# A nanobody against Lysinibacillus protein gp9

The nanobody covers a patch of Lysinibacillus protein gp9 built from a short helical segment, several strands and neighboring loops. This surface mixes aliphatic and aromatic side chains with histidines and glutamates. All structures and outcomes here come from computation, and none has been checked by experiment.

The target sequence, possibly a single domain of the protein, is: MVKPIPLHLLIHTVVYHEYDPNSPFQDFYKAPVSIEFVRMEPSNKLITNSNGESVTSKATLFVDATFSNPIPSFIEKSKIVFEGKEYYVHVIDTLYTMINTPHHWELIL

The starting nanobody, of 115 residues, is: QVQLQESGGGLVQAGGSLRLSCAASGSSVSLYVTTWYRQAPGKQREWVATMNERGSTLYASSVEGRFTLSRDNAKNTVYLQMNSLKPEDTAVYYCNLIRGFTEYWGQGTQVTVSS

Numbering runs sequentially along each chain and follows no antibody scheme. At the outset, the binder's CDR1 loop meets target Ile11 through Val33, and its framework Trp47 lies against target Leu7 and His8. CDR2 faces target Ser34, Glu36 and Phe37, while CDR3 reaches from target Ile11 and His12 to Met40, Pro42 and Phe82. Every substitution is made in the binder, and each mutant is compared with the current lead, initially the starting design.

1. Phe101→Val alters a CDR3 residue whose ring rests against target His12, Met40, Pro42 and Phe82. The mutant ranks far lower than the starting design, and no reliable binding pose emerges. Valine is hydrophobic too, but it is probably too short to span this group of side chains.

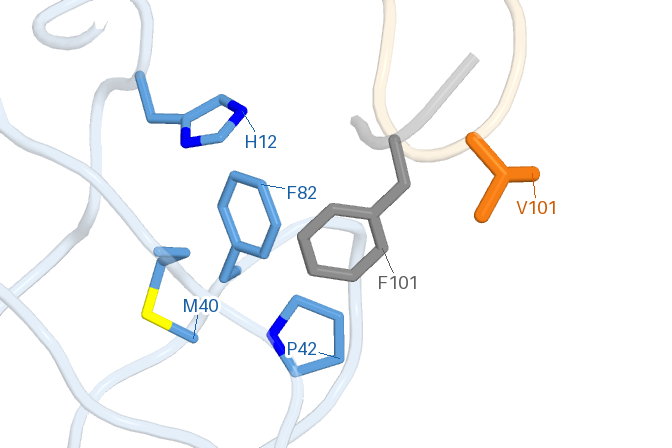
Phe101→Val is overlaid on the earlier pose near target His12, Met40, Pro42 and Phe82, with the old side chain gray, the new one orange and target residues blue. In every panel, a dashed line is a polar contact in that particular model; the discussion ignores those that don't recur across predictions.

2. Ser56→His changes a CDR2 residue that hydrogen-bonds to target Glu36 and touches Phe37. The substitution is predicted to be helpful, and this mutant becomes the current lead. Histidine keeps both interactions. Its ring may cover more of the neighboring phenylalanine than serine can while still donating a hydrogen bond to the carboxylate.

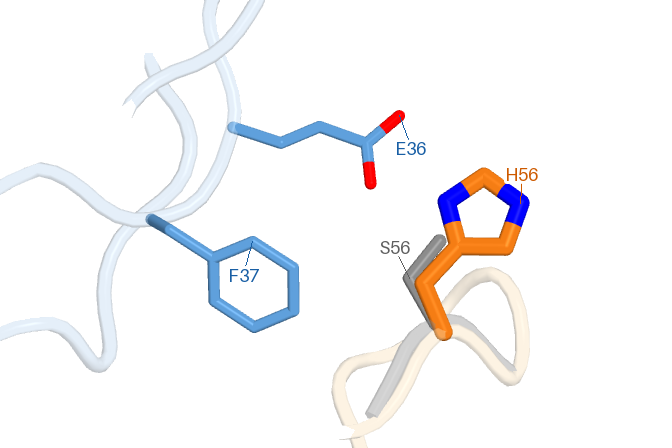
Ser56→His is shown with target Glu36 and Phe37.

3. His56→Thr/Phe101→Ser replaces both the histidine at target Glu36 and Phe37 and the phenylalanine at target Met40, Pro42 and Phe82. The pair is computed to be strongly unfavorable, leaving the binder's placement uncertain. A small polar serine seems a poor match for that nonpolar cluster, although the two effects cannot be separated.

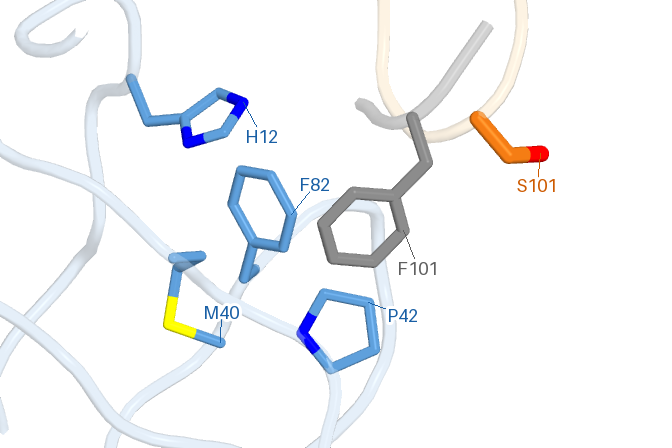
Phe101→Ser is overlaid on the earlier pose beside target His12, Met40, Pro42 and Phe82.

4. Gly100→Arg adds a side chain to a CDR3 residue whose backbone hydrogen-bonds to target His12. The mutant scores far below the current lead and has no dependable docked structure. Glycine takes up minimal room and permits unusual backbone angles, and either property may be needed for the loop to approach His12.

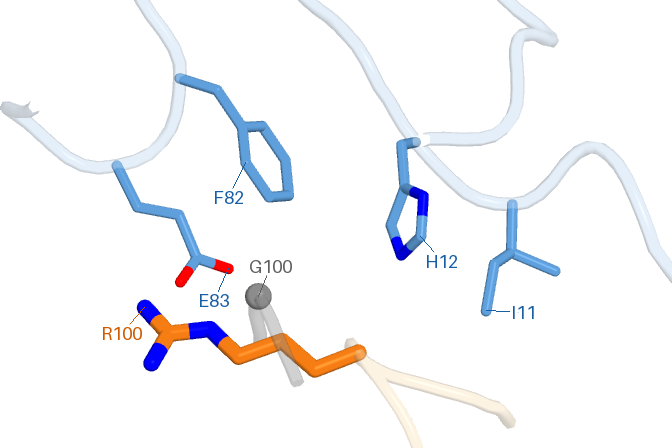
Gly100→Arg is shown among target Ile11, His12, Phe82 and Glu83.

5. Leu58→Phe enlarges a CDR2 side chain that lies against target Phe37. Binding is predicted to be much weaker, and the model cannot settle on a pose. Two aromatic rings can pair well, but the space here may suit leucine's branched shape better than a broad, rigid ring.

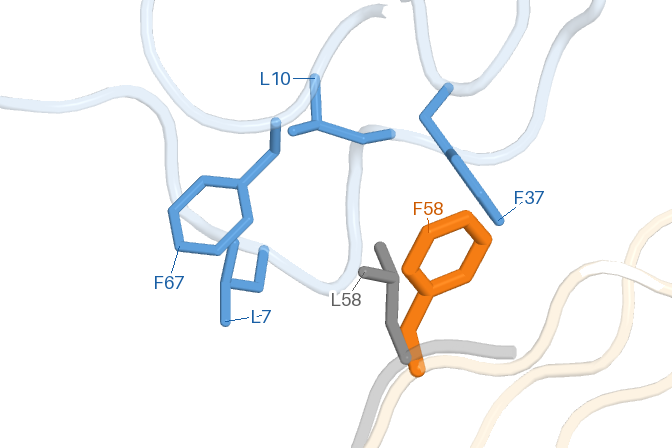
Leu58→Phe is overlaid on the earlier pose near target Leu7, Leu10, Phe37 and Phe67.

6. Val33→Ser/Gly100→Asp changes the CDR1 contact with target Ile11 and the glycine bonded to target His12. This combination ranks far lower, with no trustworthy complex. Serine offers less hydrophobic surface, and aspartate brings both bulk and negative charge near target Glu83. Either could be responsible.

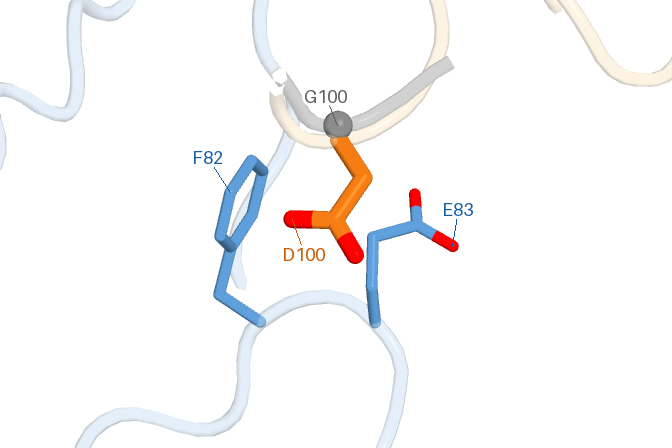
Gly100→Asp is shown with target Phe82 and Glu83.

7. Phe101→Met puts a flexible chain in place of the ring that meets target Met40, Pro42 and Phe82. The substitution is predicted to be very harmful, and the binding mode becomes uncertain. Methionine has more reach than valine, so the result suggests that a flat, rigid shape matters as well as length.

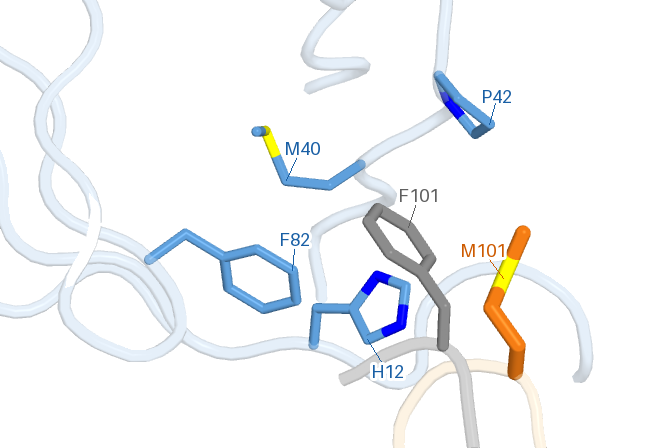
Phe101→Met is shown against target His12, Met40, Pro42 and Phe82.

8. Asn52→Trp/Ile98→Arg involves two loops. In CDR2, Asn52 hydrogen-bonds to target Glu36 and touches Phe37; in CDR3, Ile98 contacts target Ile11. The mutant scores far below the current lead and yields no convincing pose. Tryptophan may crowd its site, and arginine sets a charge against a hydrophobic partner, but neither is tested alone.

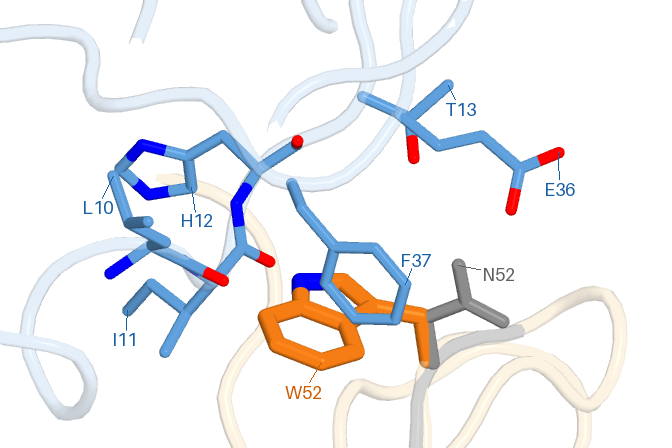
Asn52→Trp is overlaid on the earlier pose amid target Leu10, Ile11, His12, Thr13, Glu36 and Phe37.

9. Asn52→Ser shortens the same asparagine, next to target Glu36 and Phe37, while keeping it polar. The mutant ranks lower. Serine retains the hydrogen bond and touches both residues, but contacts shift elsewhere. Binder Glu53 gains a hydrogen bond to target Thr13 while coming close to the like-charged Glu36, and the backbone of binder Phe101 bonds to target Glu83. Meanwhile, binder Arg99 loses its salt bridge to target Glu83, and binder Gly100 its bond to target His12. Asparagine's particular size may therefore help seat both loops.

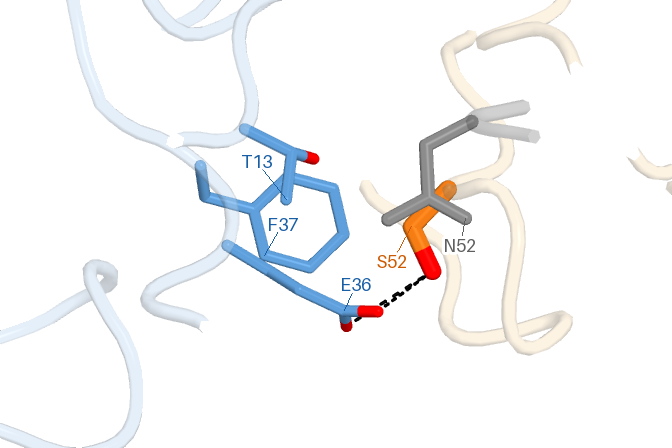
Asn52→Ser is shown with target Thr13, Glu36 and Phe37.

10. Arg54→Tyr replaces a CDR2 residue that hydrogen-bonds to target Ser34 and lies along Glu36, forming a salt bridge with it. The change is computed to be highly unfavorable, and the binder is no longer placed with confidence. A large, neutral phenol ring may fit poorly beside this carboxylate, though no contacts are available to confirm that.

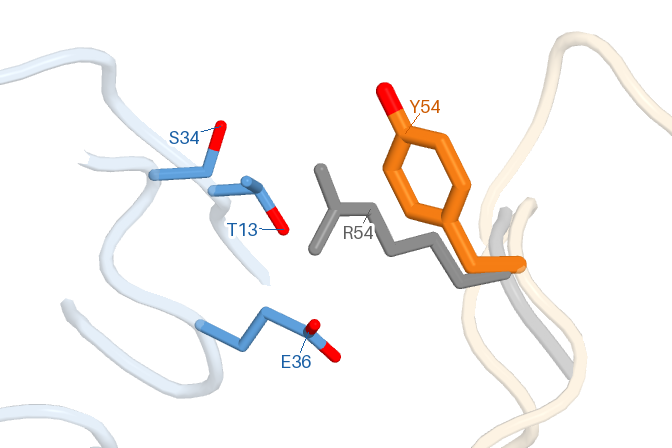
Arg54→Tyr is overlaid on the earlier pose near target Thr13, Ser34 and Glu36.

11. Phe101→Leu offers a branched aliphatic side chain where the ring contacts target Met40, Pro42 and Phe82. The mutant is predicted to bind much more weakly and lacks a well-defined pose. Together with valine and methionine, leucine suggests that hydrophobicity alone cannot replace the aromatic face.

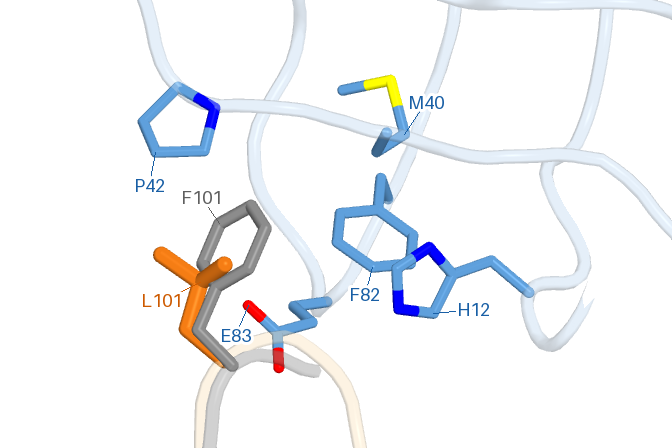
Phe101→Leu is shown with target His12, Met40, Pro42, Phe82 and Glu83.

12. Gly100→Trp places the largest side chain at the backbone contact with target His12. It ranks far below the current lead, without a credible docking arrangement. Since arginine and tryptophan differ greatly in chemistry yet fare alike, limited room or backbone geometry is the likelier constraint.

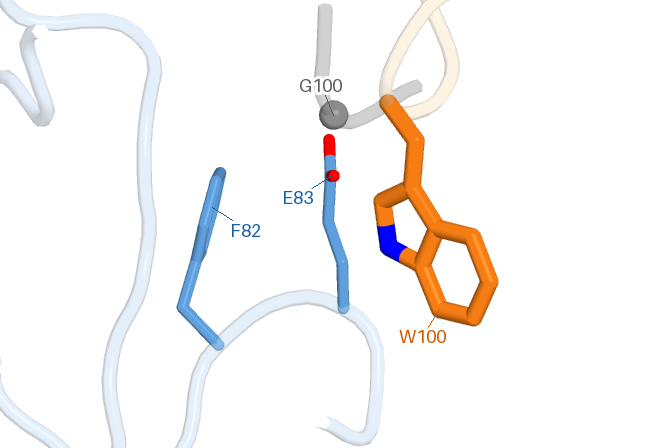
Gly100→Trp is shown beside target Phe82 and Glu83.

13. His56→Ile/Phe101→Ser exchanges the hydrogen-bond partner of target Glu36 and the ring against target Met40, Pro42 and Phe82. The pair is predicted to be severely harmful, and the pose is unresolved. Isoleucine's side chain cannot hydrogen-bond, but losing Phe101 could be sufficient explanation, so little is learned about position 56.

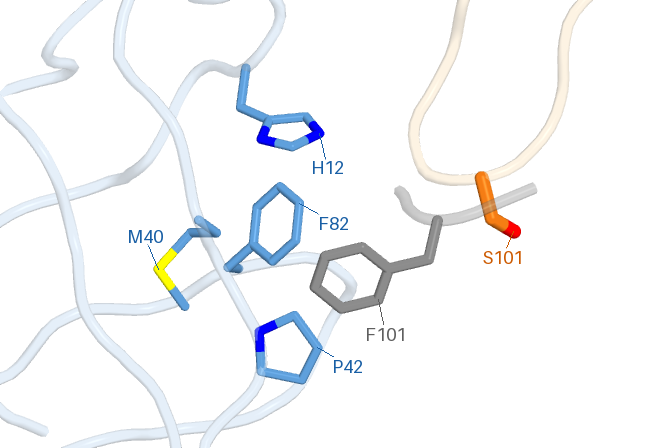
Phe101→Ser is shown near target His12, Met40, Pro42 and Phe82.

14. Thr57→Asp/Tyr59→Leu alters two CDR2 residues that only graze target Phe37 and Leu7, respectively. The mutant scores far below the current lead, and no reliable complex is obtained. Such light contacts do not explain the drop; one or both residues may support the loop's shape.

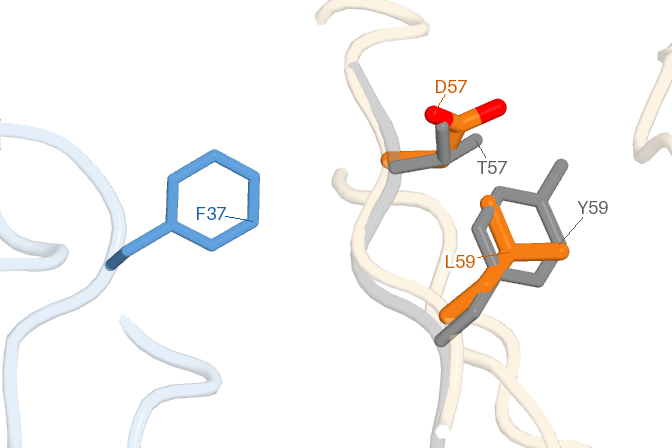
Thr57→Asp/Tyr59→Leu is shown with target Phe37.

15. Arg54→His/Glu103→Asp changes the arginine that engages target Ser34 and Glu36, along with a CDR3 residue that has no persistent target contact. The mutant ranks higher and becomes the current lead, carrying both substitutions forward. His54 still lies against Glu36 but makes neither the salt bridge nor the bond to Ser34, and Asp103 has no lasting contact either. The salt bridge is thus dispensable in this combination, and a compact, polar imidazole may fit where tyrosine does not. The contacts do not account for the gain, which cannot be assigned to either substitution.

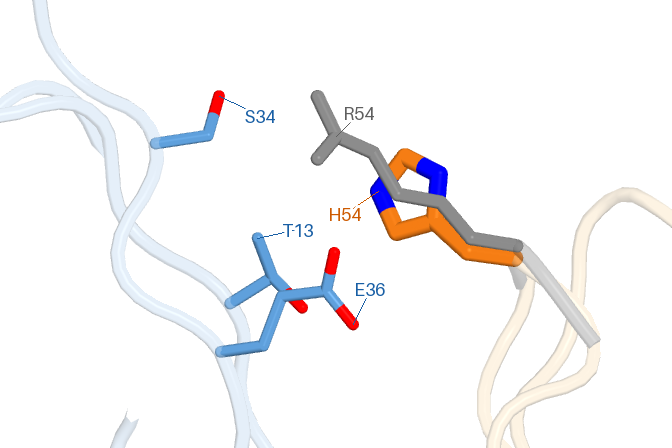
Arg54→His is shown with target Thr13, Ser34 and Glu36.

16. Arg99→Lys swaps one basic residue for another at the CDR3 salt bridge to target Glu83. The mutant is predicted to bind more tightly and takes over as the current lead. Lysine preserves the salt bridge and also rests against Glu83, suggesting that its slimmer side chain fits more closely.

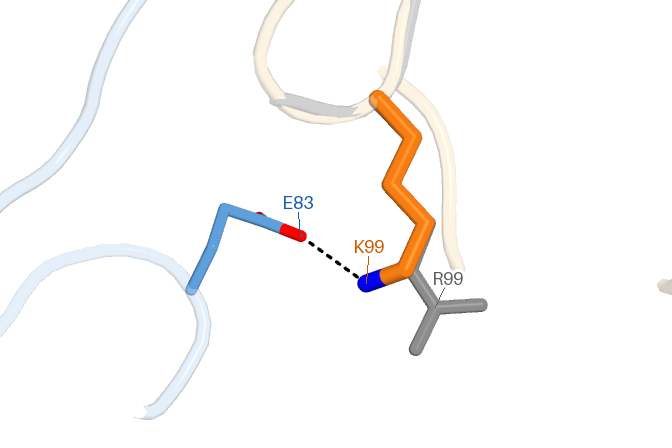
Arg99→Lys is shown next to target Glu83.

17. Thr50→Tyr enlarges a CDR2 residue that only brushes target Ile11. The substitution is computed to be strongly unfavorable. Tyrosine nevertheless contacts target His8, Leu10, Ile11 and Phe37 and hydrogen-bonds to the backbone of Leu10. Added contacts need not improve an interface, and this bulky ring may disturb the fit of its neighbors.

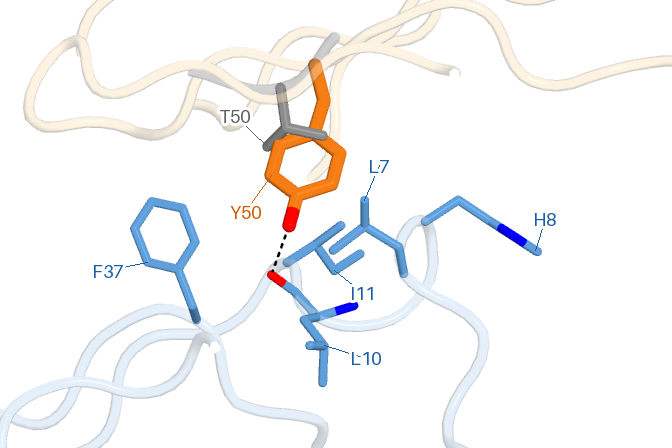
Thr50→Tyr is shown among target Leu7, His8, Leu10, Ile11 and Phe37.

The best design overall is mutant 16, which carries Arg54→His/Ser56→His/Arg99→Lys/Glu103→Asp. It ranks far higher than the starting design, although its predicted interface is only moderately confident and leaves binder Glu53 near the like-charged target Glu83.

Its sequence is: QVQLQESGGGLVQAGGSLRLSCAASGSSVSLYVTTWYRQAPGKQREWVATMNEHGHTLYASSVEGRFTLSRDNAKNTVYLQMNSLKPEDTAVYYCNLIKGFTDYWGQGTQVTVSS

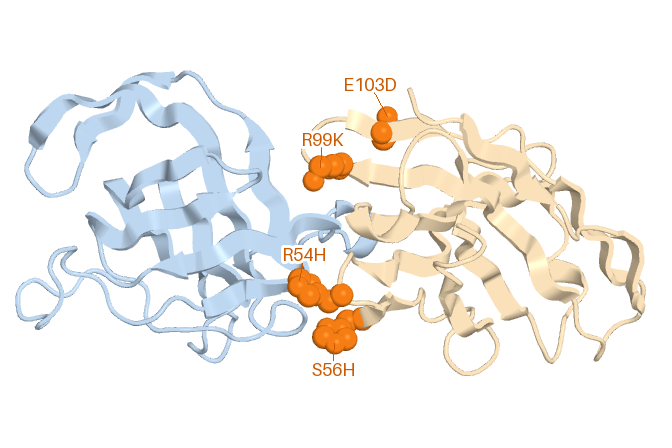
The final complex shows the target in pale blue and the binder in pale orange, with side chains that differ from the start as orange spheres.

Against this target, the predictions favor a CDR3 with phenylalanine at 101 to cover target Met40, Pro42 and Phe82, glycine at 100 for the backbone bond to target His12, and lysine at 99 to pair with target Glu83. In CDR2, they favor hydrogen-bond donors that meet both target Glu36 and Phe37, namely Asn52 and His56, with Leu58 against Phe37. His54 also suits this region, though it is tested only alongside Asp103. Binder Val33 and Ile98 cover target Ile11, and binder Trp47 covers target Leu7 and His8. Keeping these three hydrophobic is reasonable, but none is varied alone.

The predictions argue against nonaromatic residues at binder position 101, added side chains at 100, shortening Asn52 to serine, and large aromatic replacements at 50, 54 or 58. They also counsel caution at Thr57 and Tyr59, despite their light contacts. Overall, they favor modest changes that keep polar partners on the target's two glutamates and preserve the close fit over its hydrophobic residues.